User: The target is a glutathione S-transferase family protein from Alphaproteobacteria.

Target sequence: MNPSNKTVTSMLRVYGRASSINVRKVLWTCDELCIAFEREDWGAGFRSTREAEFLALNPKALIPVVIDGNTVLTESNAICRFIASKHGSELLPADPARRAEVEAWMDWMISDLNMAWRYAVQALVRKRPGYDNPVEVQKSVDEWNGLMRDLDAQLAIRPDYLCDAFTLADVPVGLAIHRWLNTPIARIDLPNVMRYYNLLQTRPAFARYANDAFN

Starting minibinder: MSERLRREIRAEVEWLAEFGARLTAWIERQEREGEISREEAERLMRALARDLIAELEKLRKIAQ

Structure prediction before any mutation:
């Protein structure tokens, strides 16, 4: 359930199926900030993002798309930063050095983790045609586990959240760990990652969006 | 307070109560099964309490 009572007459509109990791970044951010939204199902299993109506909003045919009044937003990390900034939230700190630290984690997830898991997720979760080379699957899995080991080492010296307090850094990384745990791959044992993930589980907003497999 | 707001507050309180019960049971099971230490279980219990308080504070502000 999202808390809609803070802005009774104003709603963000979110286009994208709820099982998408990128859509869940936005939904989790909204819930952390008590921001109301309405979501429409678009993407695999629902209305096609290749329909003219969707392409008029995002010619890249990718979810999520967010509409805030007359502003149309794409790119899930950018959308989350827009929401936090617009509402003056310390989820994205105003101080440039603290903000840069948060953004570096968000960028790492989409640049490093996303690239590493891409083949494995396409092959094993989405079962897309052309993603059937077991050597490429194993290479993807090995790169993914390597990055997760790097994350574990950094969490060894971070007893709580990635940037001390809970921030937007934790949103893409927390959902990425959930994906890692729920993709049918061989995983290495990473105790600091698990400690961090268990801490995230105590957040009601995380629990609402990280309790089933993404696809 | 509007009827819609009253229903939203009731639903959220009920969800948080269930969430708290489920999380407590899960933490205790993890400790019992040796998946986490007693120290980590206590840390998670304290975090759960803090997170639930924060959620109830959000509801209190909304209800004003």
């Amino acid at each position: 359930m999202n808390p809609s009572n803070k802005t009774v007459t104003s709603m963000l509109r979110v286009y994208g199926r709820a099982s998408s990791i990128n859509v869940r970044k936005v939904l989790w951010t909204c819930d952390e900030l008590c921001i109301a939204f309405e979501r429409e199902d678009w993407g695999a299993g629902f209305r096609s993002t290749r329909e003219a109506e969707f392409l008029a909003l995002n010619p890249k045919a990718l979810i999520p798309v967010v509409i805030d009044g007359n502003t149309v937003l794409t790119e899930s990390n950018a959308i989350c930063r827009f929401i936090a900034s617009k509402h003056g939230s310390e989820l994205l700190p105003a101080d440039p050095a603290r903000r840069a630290e948060v953004e570096a984690w968000m960028d790492w997830m989409i640049s490093d983790l996303n690239m590493a898991w891409r083949y494995a997720v396409q092959a094993l979760v989405r079962k897309r045609p052309g993603y059937d080379n077991p050597v490429e699957v194993q290479k993807s899995v090995d790169e993914w586990n390597g990055l997760m080991r790097d994350l574990d080492a950094q969490l060894a010296i971070r007893p709580d959240y990635l940037c001390d307090a809970f921030t937007l850094a934790d949103v893409p990384v927390g959902l990425a760990i959930h994906r890692w745990l729920n993709t049918p791959i061989a995983r290495i044992d990473l105790p600091n990652v698990m400690r961090y993930y268990n801490l995230l589980q105590t957040r009601p907003a995380f629990a609402r969006y990280a309790n089933d497999a993404f696809n | 307070m509007s009827e819609r707001l009253r229903r939203e507050i009731r639903a959220e309180v009920e969800w948080l109560a269930e969430f708290g019960a489920r999380l407590t049971a899960w933490i205790e099971r993890q400790e019992r099964e040796g998946e986490i230490s007693r120290e980590e279980a206590e840390r998670l219990m304290r975090a759960l309490a803090r997170d639930l308080i924060a959620e109830l504070e959000k509801l209190r502000k909304i209800a004003q």

Every structure and outcome here is a computed view of the interface, not a laboratory measurement.

The first candidate changes the binder's E to G at position 8, where E8 grazes target M1 and N5. What happens?

Advisor: The replacement is predicted to be harmless but brings no gain, so the start remains the working design. G8 still grazes target M1, and binder L23 now meets target T202. The glutamate probably contributes little.

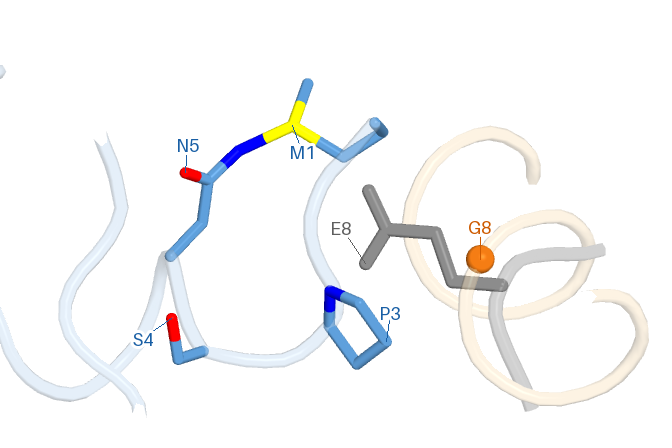
E to G at position 8 near target M1 and N5, with the old side chain gray, the new orange and target residues blue. In every panel, a dashed line is a polar contact in that particular model; the description keeps to bonds found in a majority of the models.

User: What about R to D at position 43 and K to V at position 58? R43 hydrogen-bonds to target P159's backbone and pairs with D160, beside R195. K58 bonds to target E32's backbone and touches C34.

Advisor: Predicted affinity is much lower, so neither is kept. D43 has no stable partner, V58 retains only target C34, and binder E40 gains a hydrogen bond to target N198. Losing the salt bridge and backbone bonds is the likely cost.

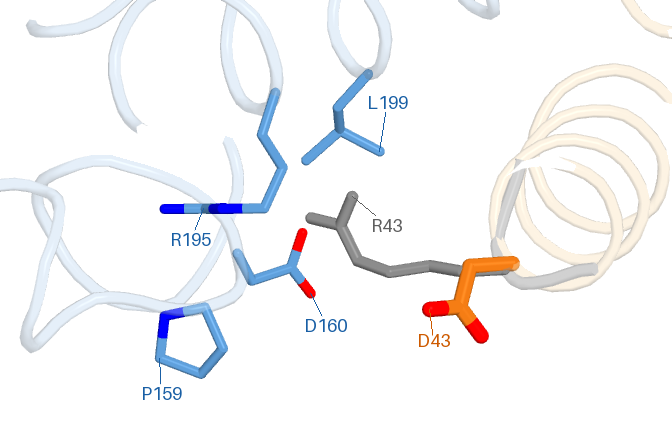
R to D at position 43, near target P159, D160 and R195.

User: And E to V at position 12 with E to R at position 40? E12 forms a salt bridge with target R208, and E40 rests against target R195.

Advisor: The pair is predicted to be very harmful and is dropped. No reliable binding arrangement emerges, possibly because it removes a salt bridge and brings positive charges together.

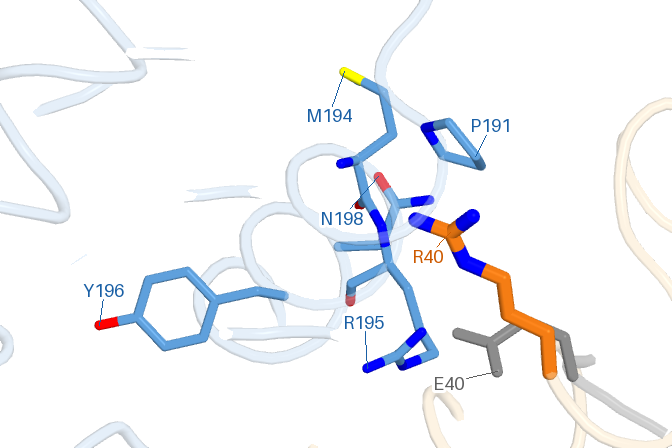
E to R at position 40, overlaid on the earlier pose near target R195.

User: How about E to T at position 8 and I to Y at position 36? E8 grazes the target's N-terminus, while I36, in the binder's loop, brushes target N198.

Advisor: The predicted effect is strongly negative, and the working design stands. The binder's placement becomes uncertain, which such faint contacts do not explain.

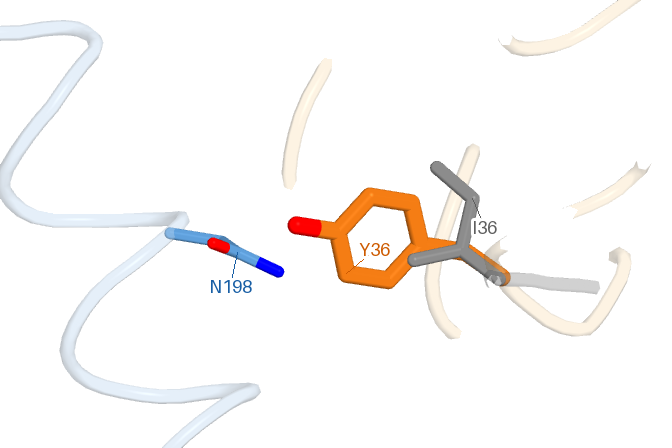
I to Y at position 36, overlaid on the earlier pose near target N198.

User: Take E to I at position 40, E to A at position 55 and K to P at position 58. E40 touches target R195, E55 target P204, and K58 target E32 and C34.

Advisor: This is computed to be highly unfavorable and is discarded. No dependable pose remains. Proline may disrupt the second helix, though its effect is not isolated.

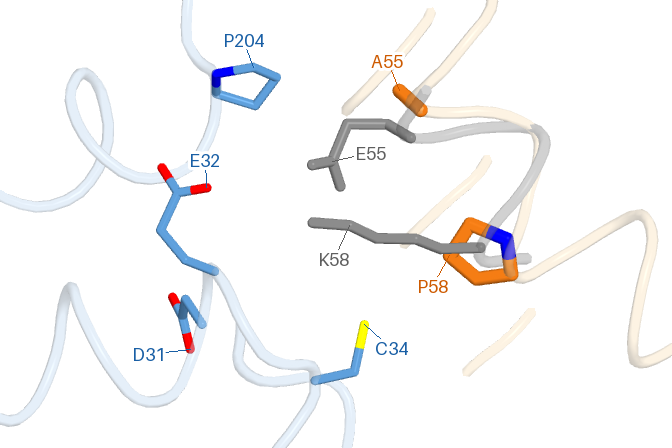
K to P at position 58 and E to A at position 55, overlaid on the earlier pose near target E32, C34 and P204.

User: What of R to Y at position 4 and L to N at position 44? R4 has no regular partner, and L44 lies against target N198.

Advisor: The modelled interaction gets much weaker, so both are left behind. The binder has no clear placement, perhaps because asparagine cannot reproduce leucine's nonpolar packing.

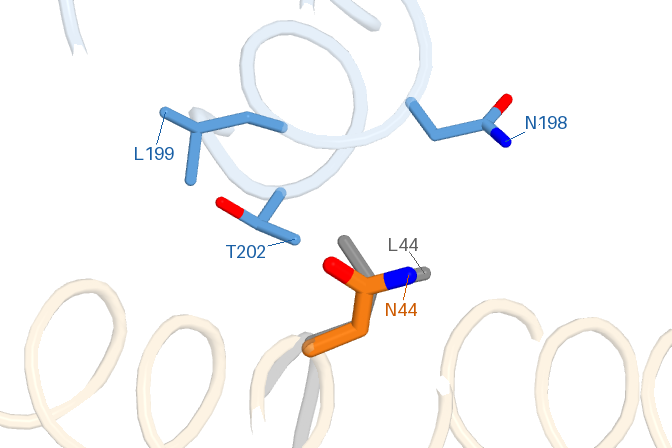
L to N at position 44, overlaid on the earlier pose near target N198 and L199.

User: Consider R to S at position 4, L to Q at position 48 and D to V at position 51. R4 is unengaged, L48 touches target T202, and D51 bonds to target T202 and R203.

Advisor: Predicted affinity is far lower, and nothing is kept. The pose is unresolved; disturbing both packing and polar bonds around target T202 may be responsible.

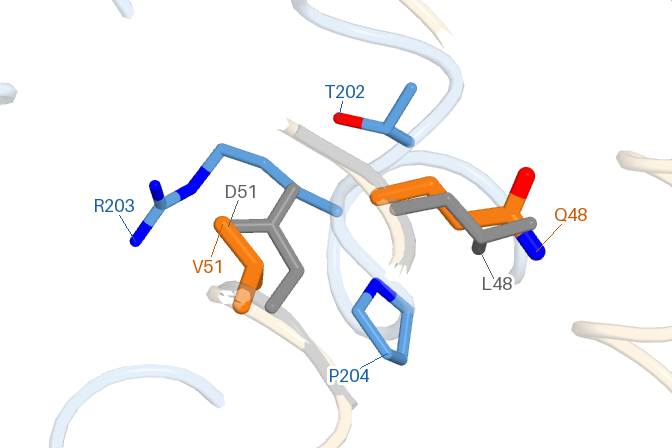
D to V at position 51 and L to Q at position 48, overlaid on the earlier pose near target T202 and R203.

User: What does I to V at position 36 do alone? I36 only brushes target N198.

Advisor: It is predicted to be very harmful, so I36 stays. Removing a single methyl group leaves no trustworthy pose, and the contacts do not say why.

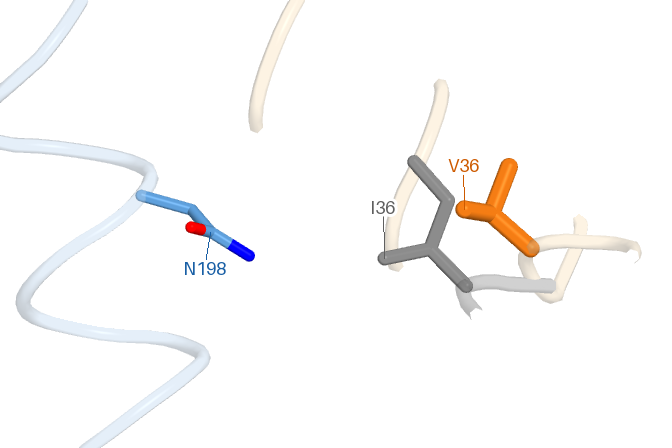
I to V at position 36, overlaid on the earlier pose near target N198.

User: And L to Y at position 5, W to E at position 15 and L to T at position 44? L5 lacks a lasting contact, W15 covers target P204 and R208, and L44 meets target N198.

Advisor: The set is computed to be strongly unfavorable and is rejected. Placement is unreliable, plausibly because two hydrophobic contact residues become smaller and polar.

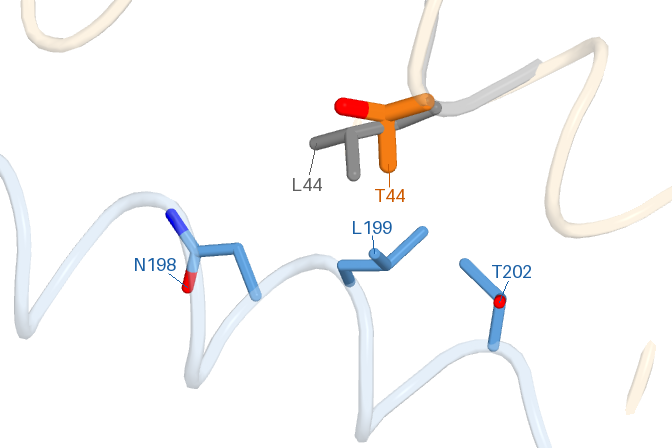
L to T at position 44, overlaid on the earlier pose near target N198 and L199.

User: How about L to N at position 23, E to Q at position 40 and L to N at position 48? The originals respectively graze target Q201 and touch R195 and T202.

Advisor: The modelled interaction gets far weaker, leaving the working design unchanged. No convincing pose appears. The leucines may support both the interface and the packing between the binder's helices.

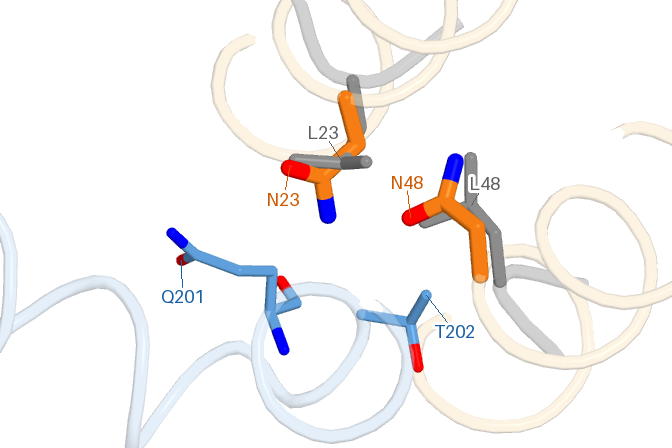
L to N at positions 23 and 48, overlaid on the earlier pose near target Q201 and T202.

User: What about R to I at position 4 and A to I at position 47? R4 is unengaged, and A47 sits against target T202.

Advisor: The predicted effect is sharply negative, so neither stays. The binding geometry is uncertain, and isoleucine may be too bulky where alanine fits.

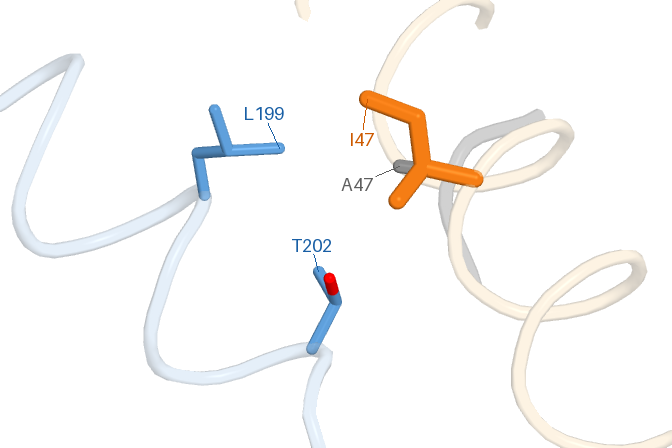
A to I at position 47, near target L199 and T202.

User: Take E to F at position 8, L to A at position 23 and I to L at position 62. E8 grazes target M1 and N5, L23 grazes target Q201, and I62 has no stable partner.

Advisor: This candidate is predicted to be helpful and becomes the working design. F8 and L62 lightly touch target C34, while A23 has no lasting contact. Binder R4 now pairs with target E38, binder F19 meets target R203, and binder L44 meets target L199. Better overall seating may explain the gain, but no single replacement can be credited.

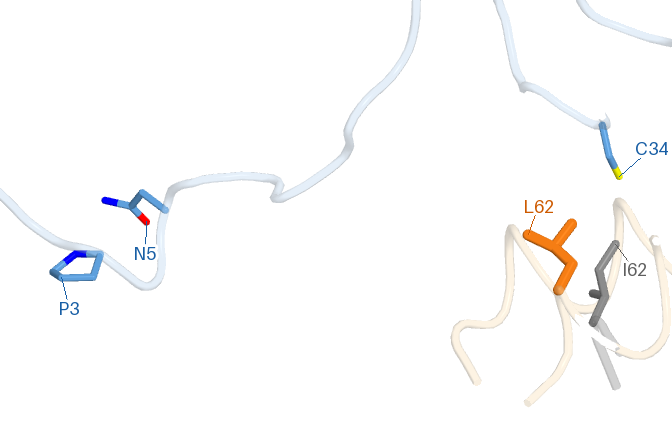
I to L at position 62, near target C34.

User: And W to Y at position 15 with E to Q at position 55? W15 covers target P204 and R208. E55 touches target P204 and lies near the like-charged target E32.

Advisor: Predicted affinity is higher, and both join the working design. Y15 keeps the packing and adds hydrogen bonds to the backbone of target P204 and R208. Q55 bonds to target D31's backbone, and binder F8 settles onto target C34, I35 and A36. The new bonds and reduced repulsion could both contribute.

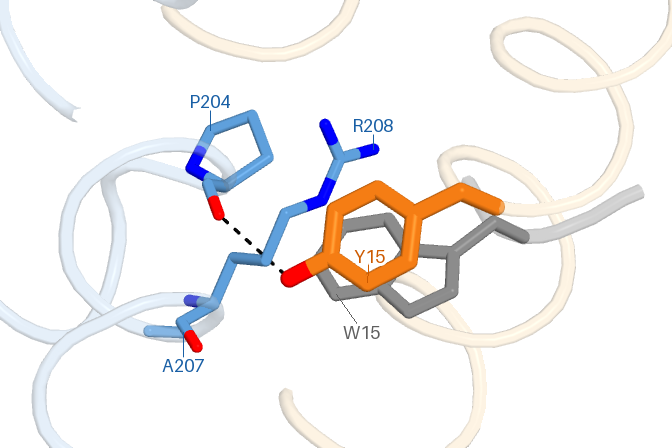
W to Y at position 15, near target P204 and R208.

User: What of L to M at position 5 and W to Q at position 26? L5 is unengaged, and W26 lies on target N198 and Q201.

Advisor: The predicted effect is neutral, and they are not adopted. Neither new residue holds a target contact, and binder F8 loses target I35. The tryptophan's packing seems dispensable here.

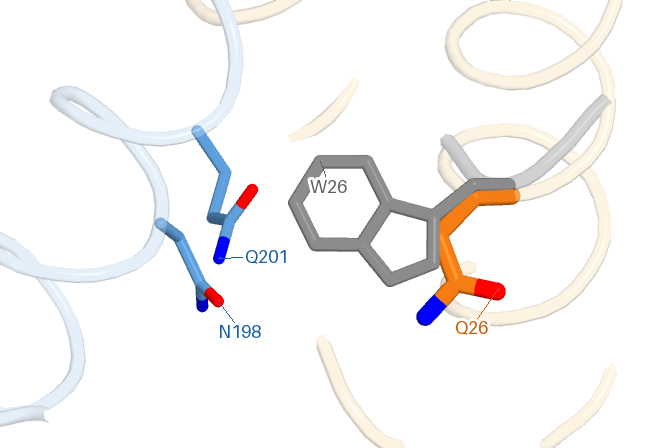
W to Q at position 26, near target N198 and Q201.

User: Consider L to Y at position 48 and D to F at position 51. Both originals touch target T202; D51 also hydrogen-bonds to it and forms a salt bridge with target R203.

Advisor: The pair is computed to be very unfavorable and is dropped. The binder shifts: Y48 bonds to target Q201's backbone and touches P204 and A207, while F51 meets target D31, P204, A205 and R208. The rings probably cannot fit around target T202.

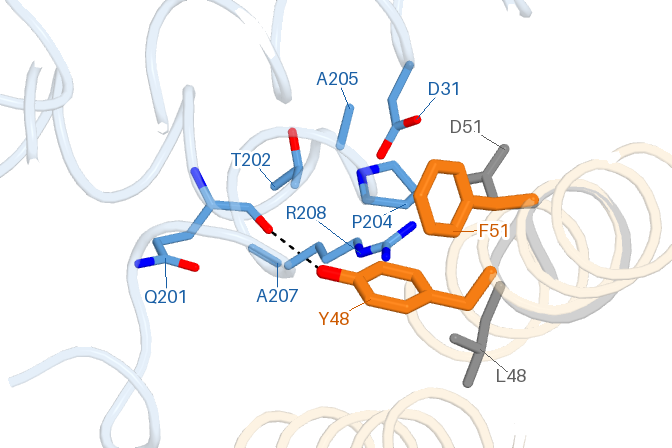
D to F at position 51 and L to Y at position 48 near target Q201, T202 and P204, with the old binder overlaid on the new pose.

User: What about D to N at position 51 alone, starting from those same bonds to target T202 and R203?

Advisor: The modelled interaction gets stronger, and N51 is carried forward. It hydrogen-bonds to target T202 and R203 and adds a bond to T202's backbone. An amide can donate as well as accept hydrogen bonds, which apparently outweighs the lost salt bridge.

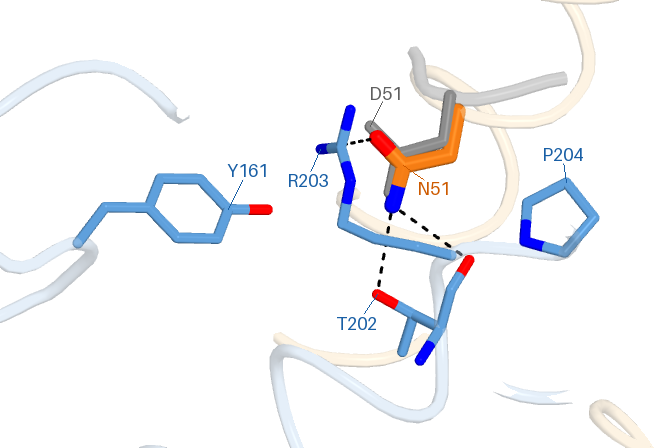
D to N at position 51, near target T202 and R203.

User: Which design comes out best, and what does this target want?

Advisor: The best design is: MSERLRRFIRAEVEYLAEFGARATAWIERQEREGEISREEAERLMRALARNLIAQLEKLRKLAQ

It carries F8, Y15, A23, N51, Q55 and L62, with a confidently modelled interface and predicted affinity far higher than at the start.

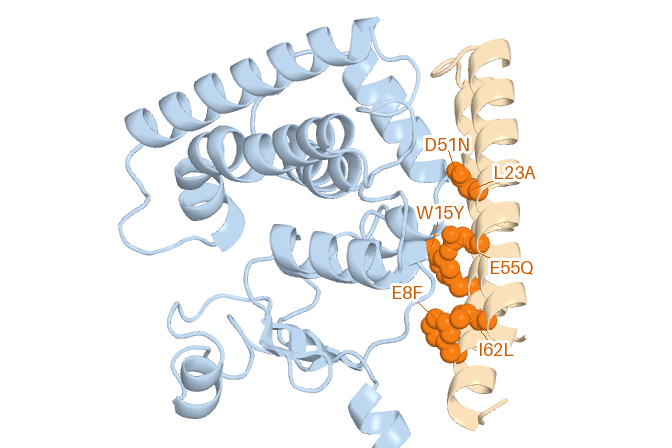
The final complex, with the target pale blue, the binder pale orange and changed side chains as orange spheres.

The predictions favor a binder that covers target N198 to R208. Binder L16, F19, L44, A47 and L48 supply nonpolar packing there, and E12 and R43 pair with target R208 and D160. The favored hydrogen bonders are a small amide at binder position 51 and, tested together, tyrosine at 15 and glutamine at 55. Binder R4, F8, K58 and L59 extend the interface across target E32 to E38.

The predictions also favor keeping binder I36. Judging from combined replacements, they disfavor polar residues at 44 and 48, extra bulk at 47, 48 and 51, proline in the second helix, and losing the charges at 12, 43 and 58.